# A minibinder against the N-terminal loop and helical face of a DNA repair/recombination protein

The surface that the binder covered on this DNA repair/recombination protein had two parts: an extended loop at the N-terminus, and a neighbouring helical face where hydrophobic side chains lay among charged ones.

Target sequence: MSETKFETMKTEDIIAELDPLISVNPEDMNLDQISLKIGRSWMAVQRHYIREGRYLEFLTGKFRQIDLYLRRYYAGELPPNIYVERPLKVRPLKSDIDVWVKADDDYIELSSMLQEQKAKVKLIESSLERLNKLGYEVKNAIDWRKYLDGM

Starting binder, 65 residues: MKRRKPTRREVIQALVNIGADYSIIGDTVYFYDPETGENYVFEISELYTDPAGLKFLELIEERER

Structure prediction before any mutation:
């Protein structure tokens, strides 16, 4: 695996960019301008979604790898040289392995990184859902105006 | 940094010296470059062949000048 660079933005910077992108004044009287803004906003938010989603996918894969590795480690199932370098002083009972894995510092740190990225992506998803809803509402308003004008 | 596999301590010291926001999980180094907004990820064993490792070495050289 050689994927090694992931552009991201800090959550607060994303929020600052999302606020103006999803803000639509409902008293704006020009539906055409609102429709064009929604389209541009959708593309801008979609770029955030794709960018942050790539890192989320990467962290998800790394988390699965470390979860499996640590479960094998605490079960004593790794090659002997691993235990020479990192001795396991007490071999947990099989029923306790999950508790020991989740308490491991590497597990905790990677879990924290993953949860932070998940929250960021969920924020972006919520913004996309709002824009999709607004786009549908504007399209309906335009279609209704065409119907009235064509009477 | 020499061509031999660096120790974890040597990598940590270099990360501290360049002021990076970083995590090391197992042998995987994660560091963030605020100037570009990019997260770089590399295995310590691949420091000299991984583009992220090469970026890390570049930043070290810039800081040590």
């Amino acid at each position: 695996m050689s994927e090694t660079k992931f552009e991201t933005m800090k959550t607060e910077d994303i929020i600052a960019e999302l606020d103006p992108l999803i803000s639509v004044n409902p008293e704006d009287m020009n539906l055409d301008q609102i429709s064009l803004k929604i389209g541009r906003s959708w593309m801008a938010v979609q770029r955030h979604y794709i960018r942050e989603g790539r890192y989320l996918e990467f962290l998800t894969g790394k988390f699965r790898q470390i979860d499996l590795y640590l479960r094998r480690y605490y079960a004593g199932e790794l090659p002997p040289n691993i235990y020479v370098e990192r001795p396991l002083k007490v071999r947990p009972l099989k029923s306790d392995i999950d508790v020991w894995v989740k308490a491991d510092d590497d597990y905790i740190e990677l879990s924290s990184m993953l949860q932070e990225q998940k929250a960021k992506v969920k924020l972006i998803e919520s913004s996309l859902e709002r824009l999709n809803k607004l786009g549908y509402e504007v399209k309906n308003a335009i279609d209704w105006r065409k119907y009235l004008d064509g009477m | 940094m020499k061509r031999r596999k660096p120790t974890r301590r040597e990598v940590i010291q270099a990360l501290v010296n360049i002021g990076a926001d970083y995590s090391i999980i197992g042998d995987t180094v994660y560091f963030y470059d605020p100037e570009t907004g990019e997260n770089y990820v590399f295995e310590i064993s691949e420091l000299y062949t991984d583009p992220a490792g090469l970026k890390f070495l570049e930043l070290i050289e810039e800081r040590e000048r």

The binder's third strand initially ran along the target's loop, making backbone hydrogen bonds to Thr4, Phe6 and Thr8, while its first two strands reached the helices around the target's Glu109 and Met113. Each candidate was made from, and compared with, the template, meaning the best design up to that point. All structures and changes in binding came from computation, not experiment.

## The first strand and the binder's periphery

The first candidate carried valine in place of Ile25, tyrosine in place of Gly26, aspartate in place of Glu38 and tyrosine in place of Asp50. Together they had a neutral influence on predicted binding, and the template stayed. On the first strand, valine kept isoleucine's contacts with the target's Asp106, Glu109 and Leu110 and added Ile66. In the following loop, Tyr26 preserved a backbone hydrogen bond to the target's Asp106 and made a new hydrogen bond to its Tyr69. However, Asp38 on the third strand lost the salt bridge to the target's Lys5, and loop residue Tyr50 traded a hydrogen bond with the target's Thr4 for contact with Met1. Gains and losses may have cancelled.

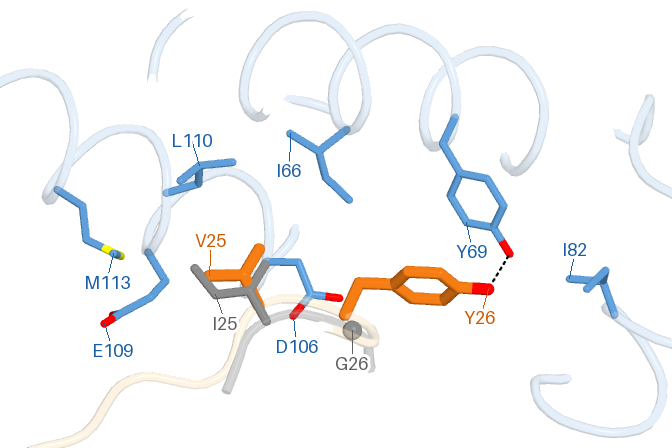
Valine in place of Ile25 and tyrosine in place of Gly26 near the target's Ile66, Tyr69, Asp106 and Leu110, with old side chains gray, new ones orange and target residues blue. Throughout, dashed lines are the polar contacts of just the one model drawn; the text follows the consensus of the predictions, so the two can differ.

With lysine in place of Arg65, at the binder's C-terminus, modelled binding was essentially untouched. Neither residue engaged the target steadily, and the charge was conserved. The binder's Ile25 gained contact with the target's Ile66, but the edit was not kept.

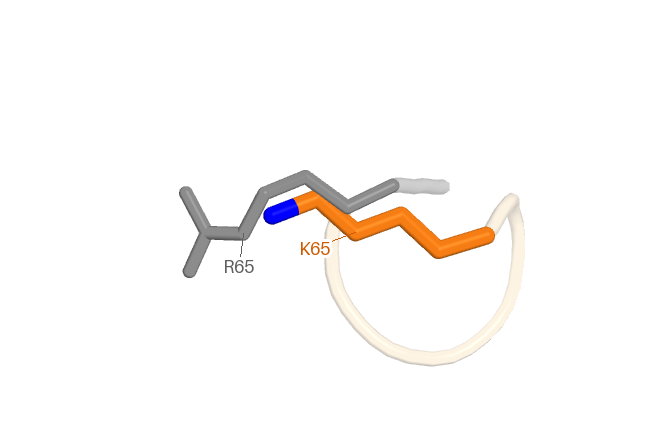
Lysine in place of Arg65, with no target residue close enough to draw.

## The third strand and its surroundings

Aspartate in place of Asn39 brought a steep predicted decline from the template and was set aside. This third-strand asparagine had hydrogen-bonded to the target's Phe6 backbone and to Thr8, and had rested against Tyr55. Aspartate has a similar shape but replaces a hydrogen-bond donor with a negative charge. The candidate could not be placed reliably on the target, so no new contacts were available to explain the result.

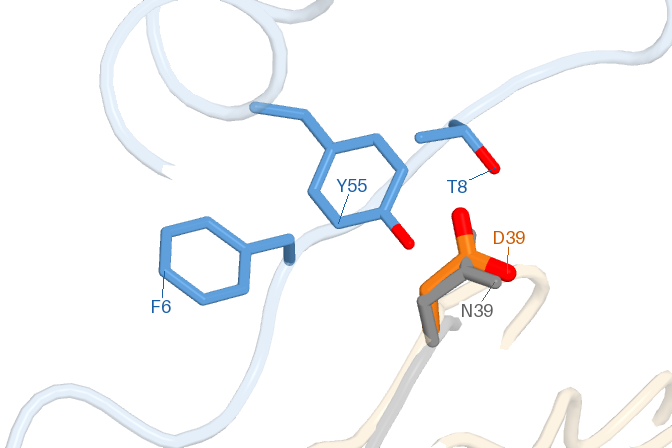
Aspartate in place of Asn39, laid onto the earlier design's pose beside the target's Phe6, Thr8 and Tyr55.

The next candidate combined glutamate in place of Asp21, arginine in place of Gly26, tyrosine in place of Gly37 and tryptophan in place of Glu38. It was a predicted winner and became the template. Glu21, in a loop, retained the salt bridge to the target's Lys10. Arg26 gave up the backbone bond to the target's Asp106 but lay against Ile66 and Tyr69. On the third strand, Tyr37 exchanged a backbone bond with the target's Thr8 for contact with Met9, while Trp38 covered Lys5 and Glu7 without the former salt bridge. The binder's Asn39 still met Thr8 but lost its hydrogen bond there. Larger side chains may have buried more surface, although no single edit could be credited.

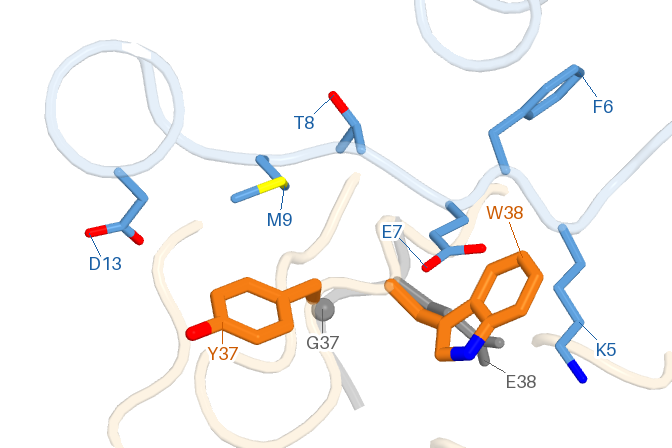
Tryptophan in place of Glu38 and tyrosine in place of Gly37 along the target's Lys5, Glu7, Thr8 and Met9.

On this template, aspartate in place of Asn39 was tried again. It favored predicted binding and was carried forward. Asparagine had hydrogen-bonded to the target's Phe6 backbone and Tyr55; aspartate instead paired with the Thr8 backbone and formed a salt bridge with Lys10. Elsewhere, the binder's Thr28 gained a hydrogen bond to the target's Lys62, Tyr30 reached Phe58 and Trp38 reached Met9, while Asp50 lost its bond to Thr4. The opposite outcomes of one edit suggested that the intervening changes had let the strand settle where a carboxylate found a partner.

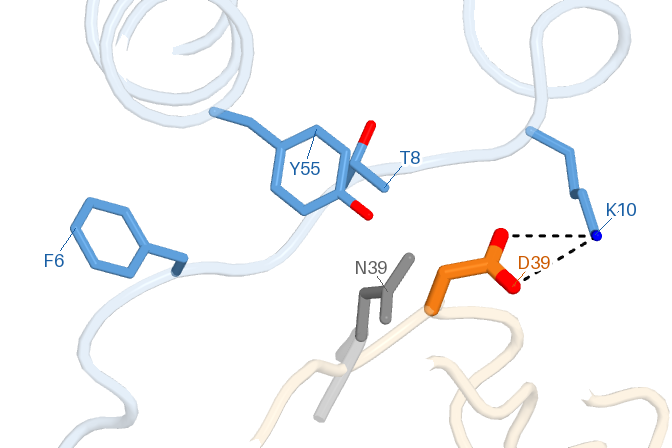
Aspartate in place of Asn39 among the target's Phe6, Thr8, Lys10 and Tyr55.

When aspartate was put in place of Ser45, in the loop after the third strand, expected binding improved, and the edit was kept. Neither side chain held a lasting contact with the target, so the contacts did not account for the gain.

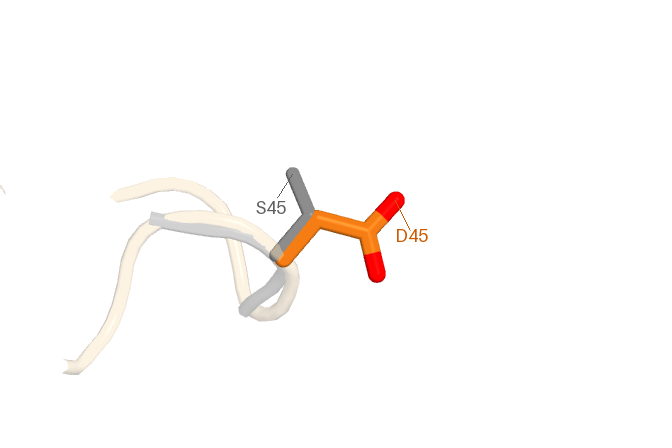
Aspartate in place of Ser45, with no target residue near enough to be shown.

Lysine in place of Ile12 and lysine in place of Trp38 together gave a predicted improvement over the template and both were adopted. Position 12, in the first helix, made no consistent target contact in either form. Trp38 had lain against the target's Glu7, Met9 and Arg51. Lys38 ran along Glu7, Thr8 and Met9 and formed a salt bridge with Glu7, though it came near the like charge of Arg51. Lysine offers both a hydrocarbon stem and a charged tip, which plausibly suited this site, but the two edits were not tested separately.

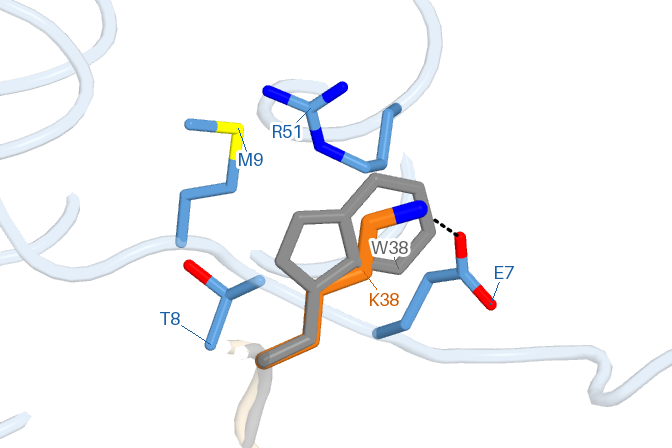
Lysine in place of Trp38 beside the target's Glu7, Thr8, Met9 and Arg51.

## Around the target's N-terminal loop

Tryptophan in place of Tyr32, on the second strand, was a heavy loser in predicted binding and was dropped. Both rings lay against the target's Lys10, so the contacts left the loss unexplained. The bulkier indole may have fitted poorly near a lysine that also paired with the binder's Glu21 and Asp39.

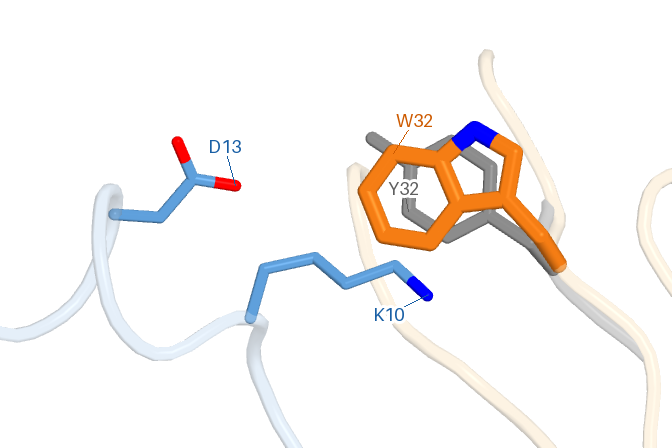
Tryptophan in place of Tyr32 near the target's Lys10 and Asp13.

Alanine in place of Pro51 and valine in place of Lys55, both in the second helix, strongly disfavored modelled binding and were discarded. Proline had nestled against the target's Ser2, Glu3 and Thr4, and lysine against Thr4. Neither replacement maintained contact, and the binder's Lys38 also left the target's Thr8 and Met9. Releasing the start of the target's loop may have loosened it farther along.

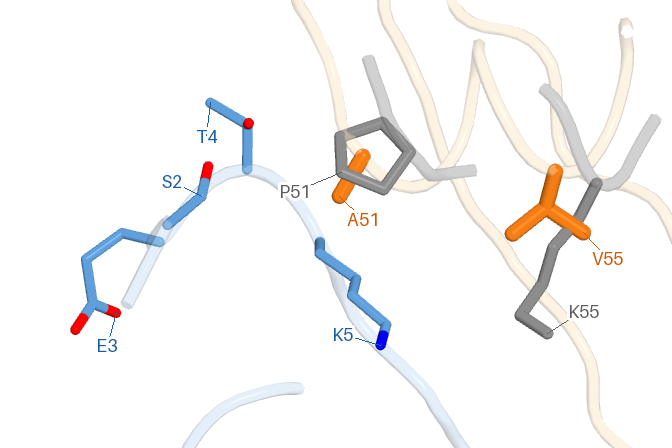
Alanine in place of Pro51 and valine in place of Lys55 by the target's Ser2, Glu3, Thr4 and Lys5.

With aspartate in place of Glu21, glycine in place of Tyr37, glutamate in place of Lys38 and serine in place of Asp39, predicted binding was severely compromised, and the template stood. Asp21 and Ser39 only grazed the target, losing both salt bridges to its Lys10 and the backbone bond to Thr8. Glu38 fell out of contact, perhaps repelled by the target's Glu7, and position 37 was marginal before and after. Three of these residues had been in the starting binder, another sign that their value probably depended on their neighbours.

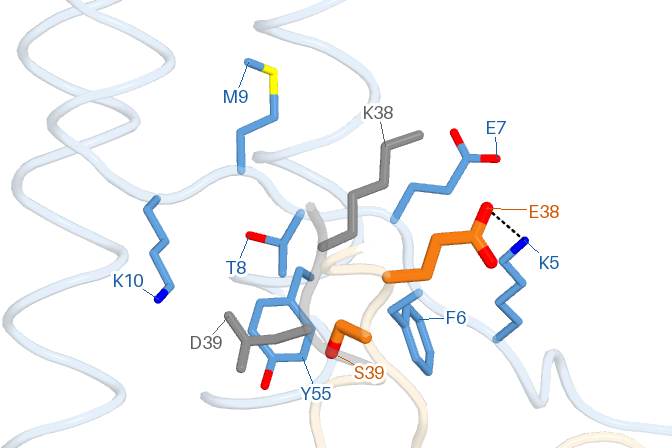
Glutamate in place of Lys38 and serine in place of Asp39 along the target's Phe6, Glu7, Thr8 and Lys10.

Lysine in place of Glu21, leucine in place of Ile25, arginine in place of Val41 and isoleucine in place of Ala52 produced a large computed decline and were not retained. No dependable complex emerged. Lys21 reversed the charge facing the target's Lys10, and Arg41 put a charge where third-strand valine had met the target's Phe6, Tyr55 and Phe58. Either could have been costly, obscuring the effects of leucine near the target's Leu110 and of enlarging Ala52, which had only brushed Thr4.

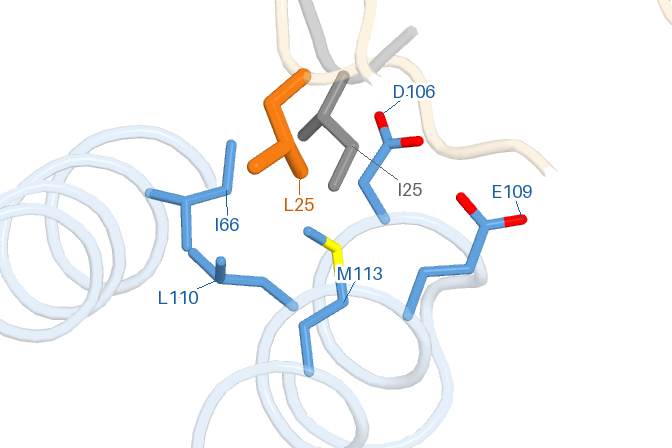
Leucine in place of Ile25 among the target's Ile66, Asp106, Glu109, Leu110 and Met113.

Glutamate in place of Leu54, in the second helix, was neutral for predicted binding and was not adopted. Leucine had skimmed the target's Met1, and glutamate made fuller contact with it, apparently of little value at the very end of the chain.

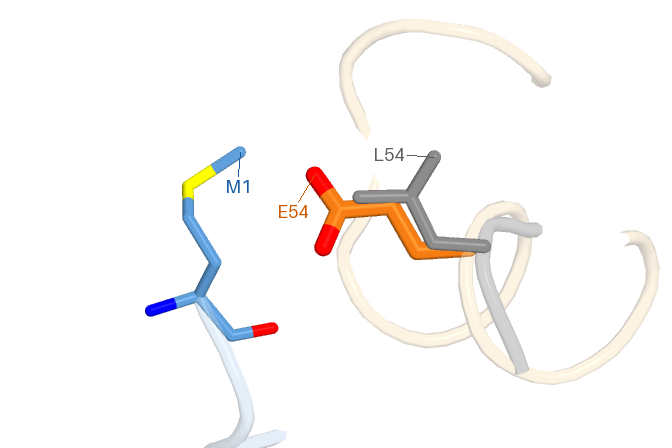
Glutamate in place of Leu54 next to the target's Met1.

Isoleucine in place of Pro51 and glycine in place of Ala52 markedly disfavored predicted binding, leaving the template unchanged. Isoleucine made only glancing contact with the target's Glu3 and Lys5, and glycine lost alanine's slight touch on Thr4. The binder's Lys38 again left the target's Thr8 and Met9, and Thr28 stopped leaning on Lys62. Proline's compact ring may have fitted best here, although glycine could also have destabilized the helix.

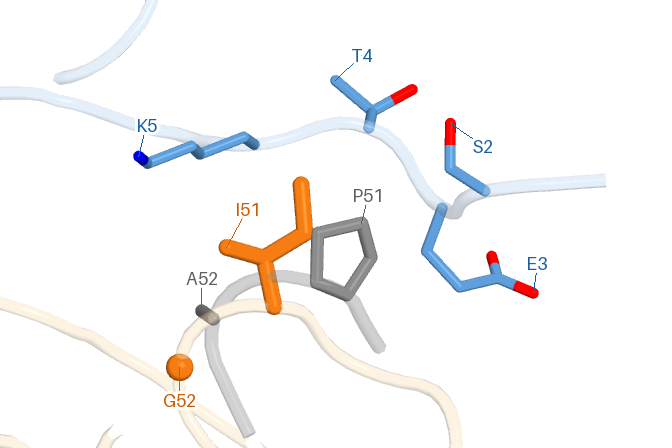
Isoleucine in place of Pro51 and glycine in place of Ala52 beside the target's Ser2, Glu3, Thr4 and Lys5.

## The target's helical face

With lysine in place of Ser23, on the first strand, expected binding was about the same, so serine remained. Its hydrogen bond to the target's Glu109 became a salt bridge, with added contact to Met113. Meanwhile the binder's Asp39 and Val41 lost side-by-side contact with the target's Thr8 and Phe6, respectively, possibly offsetting the gain.

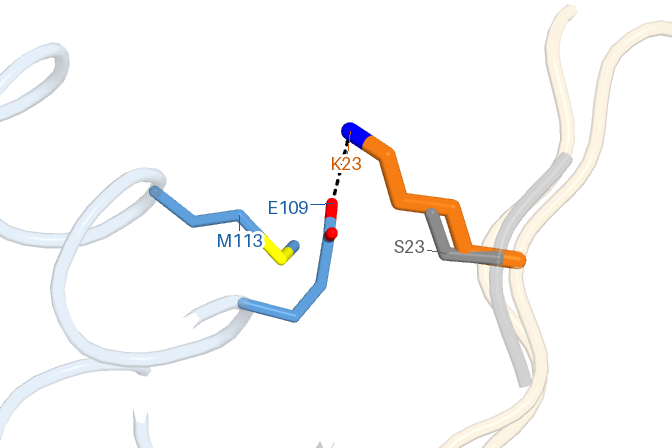
Lysine in place of Ser23 near the target's Glu109 and Met113.

Lysine in place of Arg26 and methionine in place of Glu43 led to a sharp predicted decline and were rejected. The binding geometry became uncertain. Lysine lacks the flat guanidinium group of the arginine that had lain against the target's Ile66 and Tyr69, and methionine could not reproduce the third strand's salt bridge to its Lys62. Either change might have been responsible.

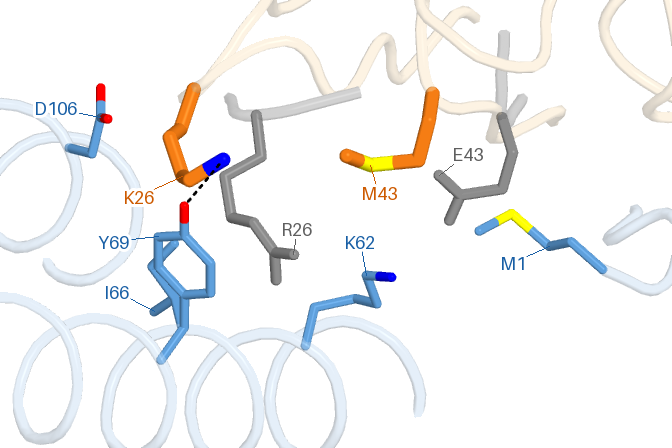
Lysine in place of Arg26 and methionine in place of Glu43, with the target's Lys62, Ile66, Tyr69 and Asp106.

A candidate with arginine in place of Glu21, leucine in place of Tyr30, isoleucine in place of Pro51 and tyrosine in place of Leu54 was a predicted loser by a wide margin and went no further. It had no trustworthy placement. Arginine would have faced the like charge of the target's Lys10, and leucine removed the second-strand ring spanning its Phe58, Leu59 and Met113. Both helix edits altered residues facing the target's N-terminus, so the cause could not be isolated.

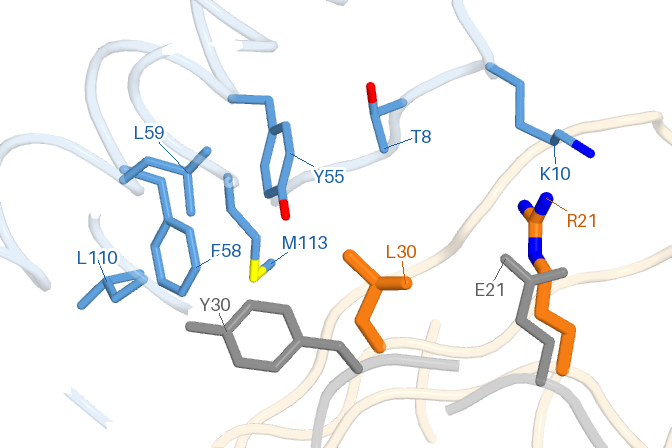
Leucine in place of Tyr30 and arginine in place of Glu21, with the target's Lys10, Phe58, Leu59 and Met113.

Phenylalanine in place of Ile25, isoleucine in place of Tyr37, lysine in place of Asp39 and leucine in place of Glu43 greatly disfavored computed binding, and none was kept. The model found no convincing arrangement. Lys39 and Leu43 removed acidic partners of the target's Lys10 and Lys62, and phenylalanine may have crowded its Leu110. Tyr37 had scarcely reached the target's Met9 and Asp13, making its replacement a less obvious cause.

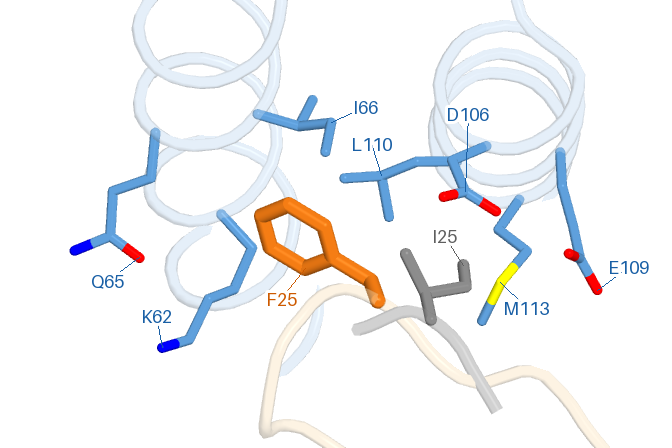
Phenylalanine in place of Ile25 among the target's Ile66, Asp106, Glu109, Leu110 and Met113.

With methionine alone in place of Ile25, predicted binding was badly compromised, and isoleucine stayed. Methionine kept the contacts with the target's Asp106, Glu109 and Leu110 and added Met113, while the binder's Lys38 lost touch with Thr8. The extra reach evidently did not help. Since valine had been tolerated in an earlier combination, this strand position may have preferred a compact, beta-branched side chain.

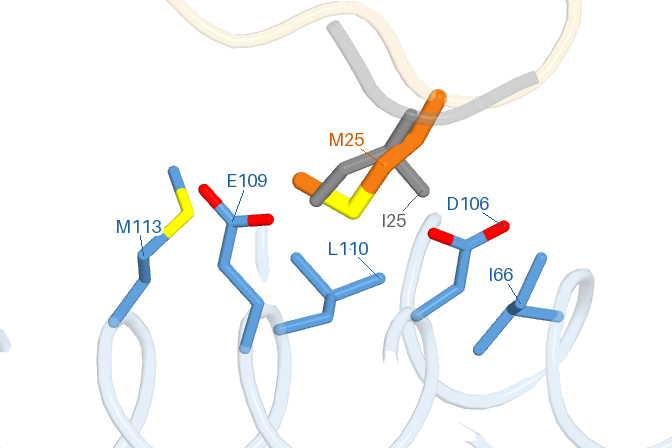
Methionine in place of Ile25 against the target's Asp106, Glu109, Leu110 and Met113.

## The whole interface

The best design overall was the seventh candidate, which differed from the start in carrying Lys12, Glu21, Arg26, Tyr37, Lys38, Asp39 and Asp45. Its interface was modelled with confidence, and its predicted binding was far better than the starting binder's.

Final binder: MKRRKPTRREVKQALVNIGAEYSIIRDTVYFYDPETYKDYVFEIDELYTDPAGLKFLELIEERER

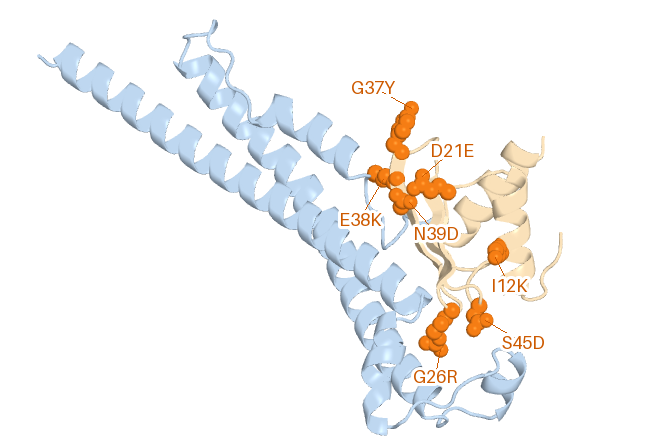
The final complex, with the target pale blue, the binder pale orange and side chains that differ from the start as orange spheres.

Along the target's loop, the predictions favored acidic residues at binder positions 21 and 39 and tyrosine at 32, all gathered around the target's Lys10. Aspartate at 39 helped only after other edits, some in adjacent positions. The favored design also set lysine at 38 against the target's Glu7, and Tyr40, Pro51 and Lys55 around its Thr4.

On the helical face, the predictions favored beta-branched Ile25 at the target's Leu110, aromatic Tyr30 and hydrophobic Val41 around its Phe58, and Arg26 against its Ile66 and Tyr69. The binder's Thr28 and Glu43 supplied polar partners for the target's Lys62, and either serine or lysine at 23 served for its Glu109. Aspartate at 45 was favored for reasons the contacts did not reveal.

The clearest predicted penalties on this design came from methionine at 25 and tryptophan at 32. Evidence from combined edits also argued against positive charges facing the target's Lys10, removing the acid at 43, replacing Pro51 or Tyr30, and placing a charge at 41.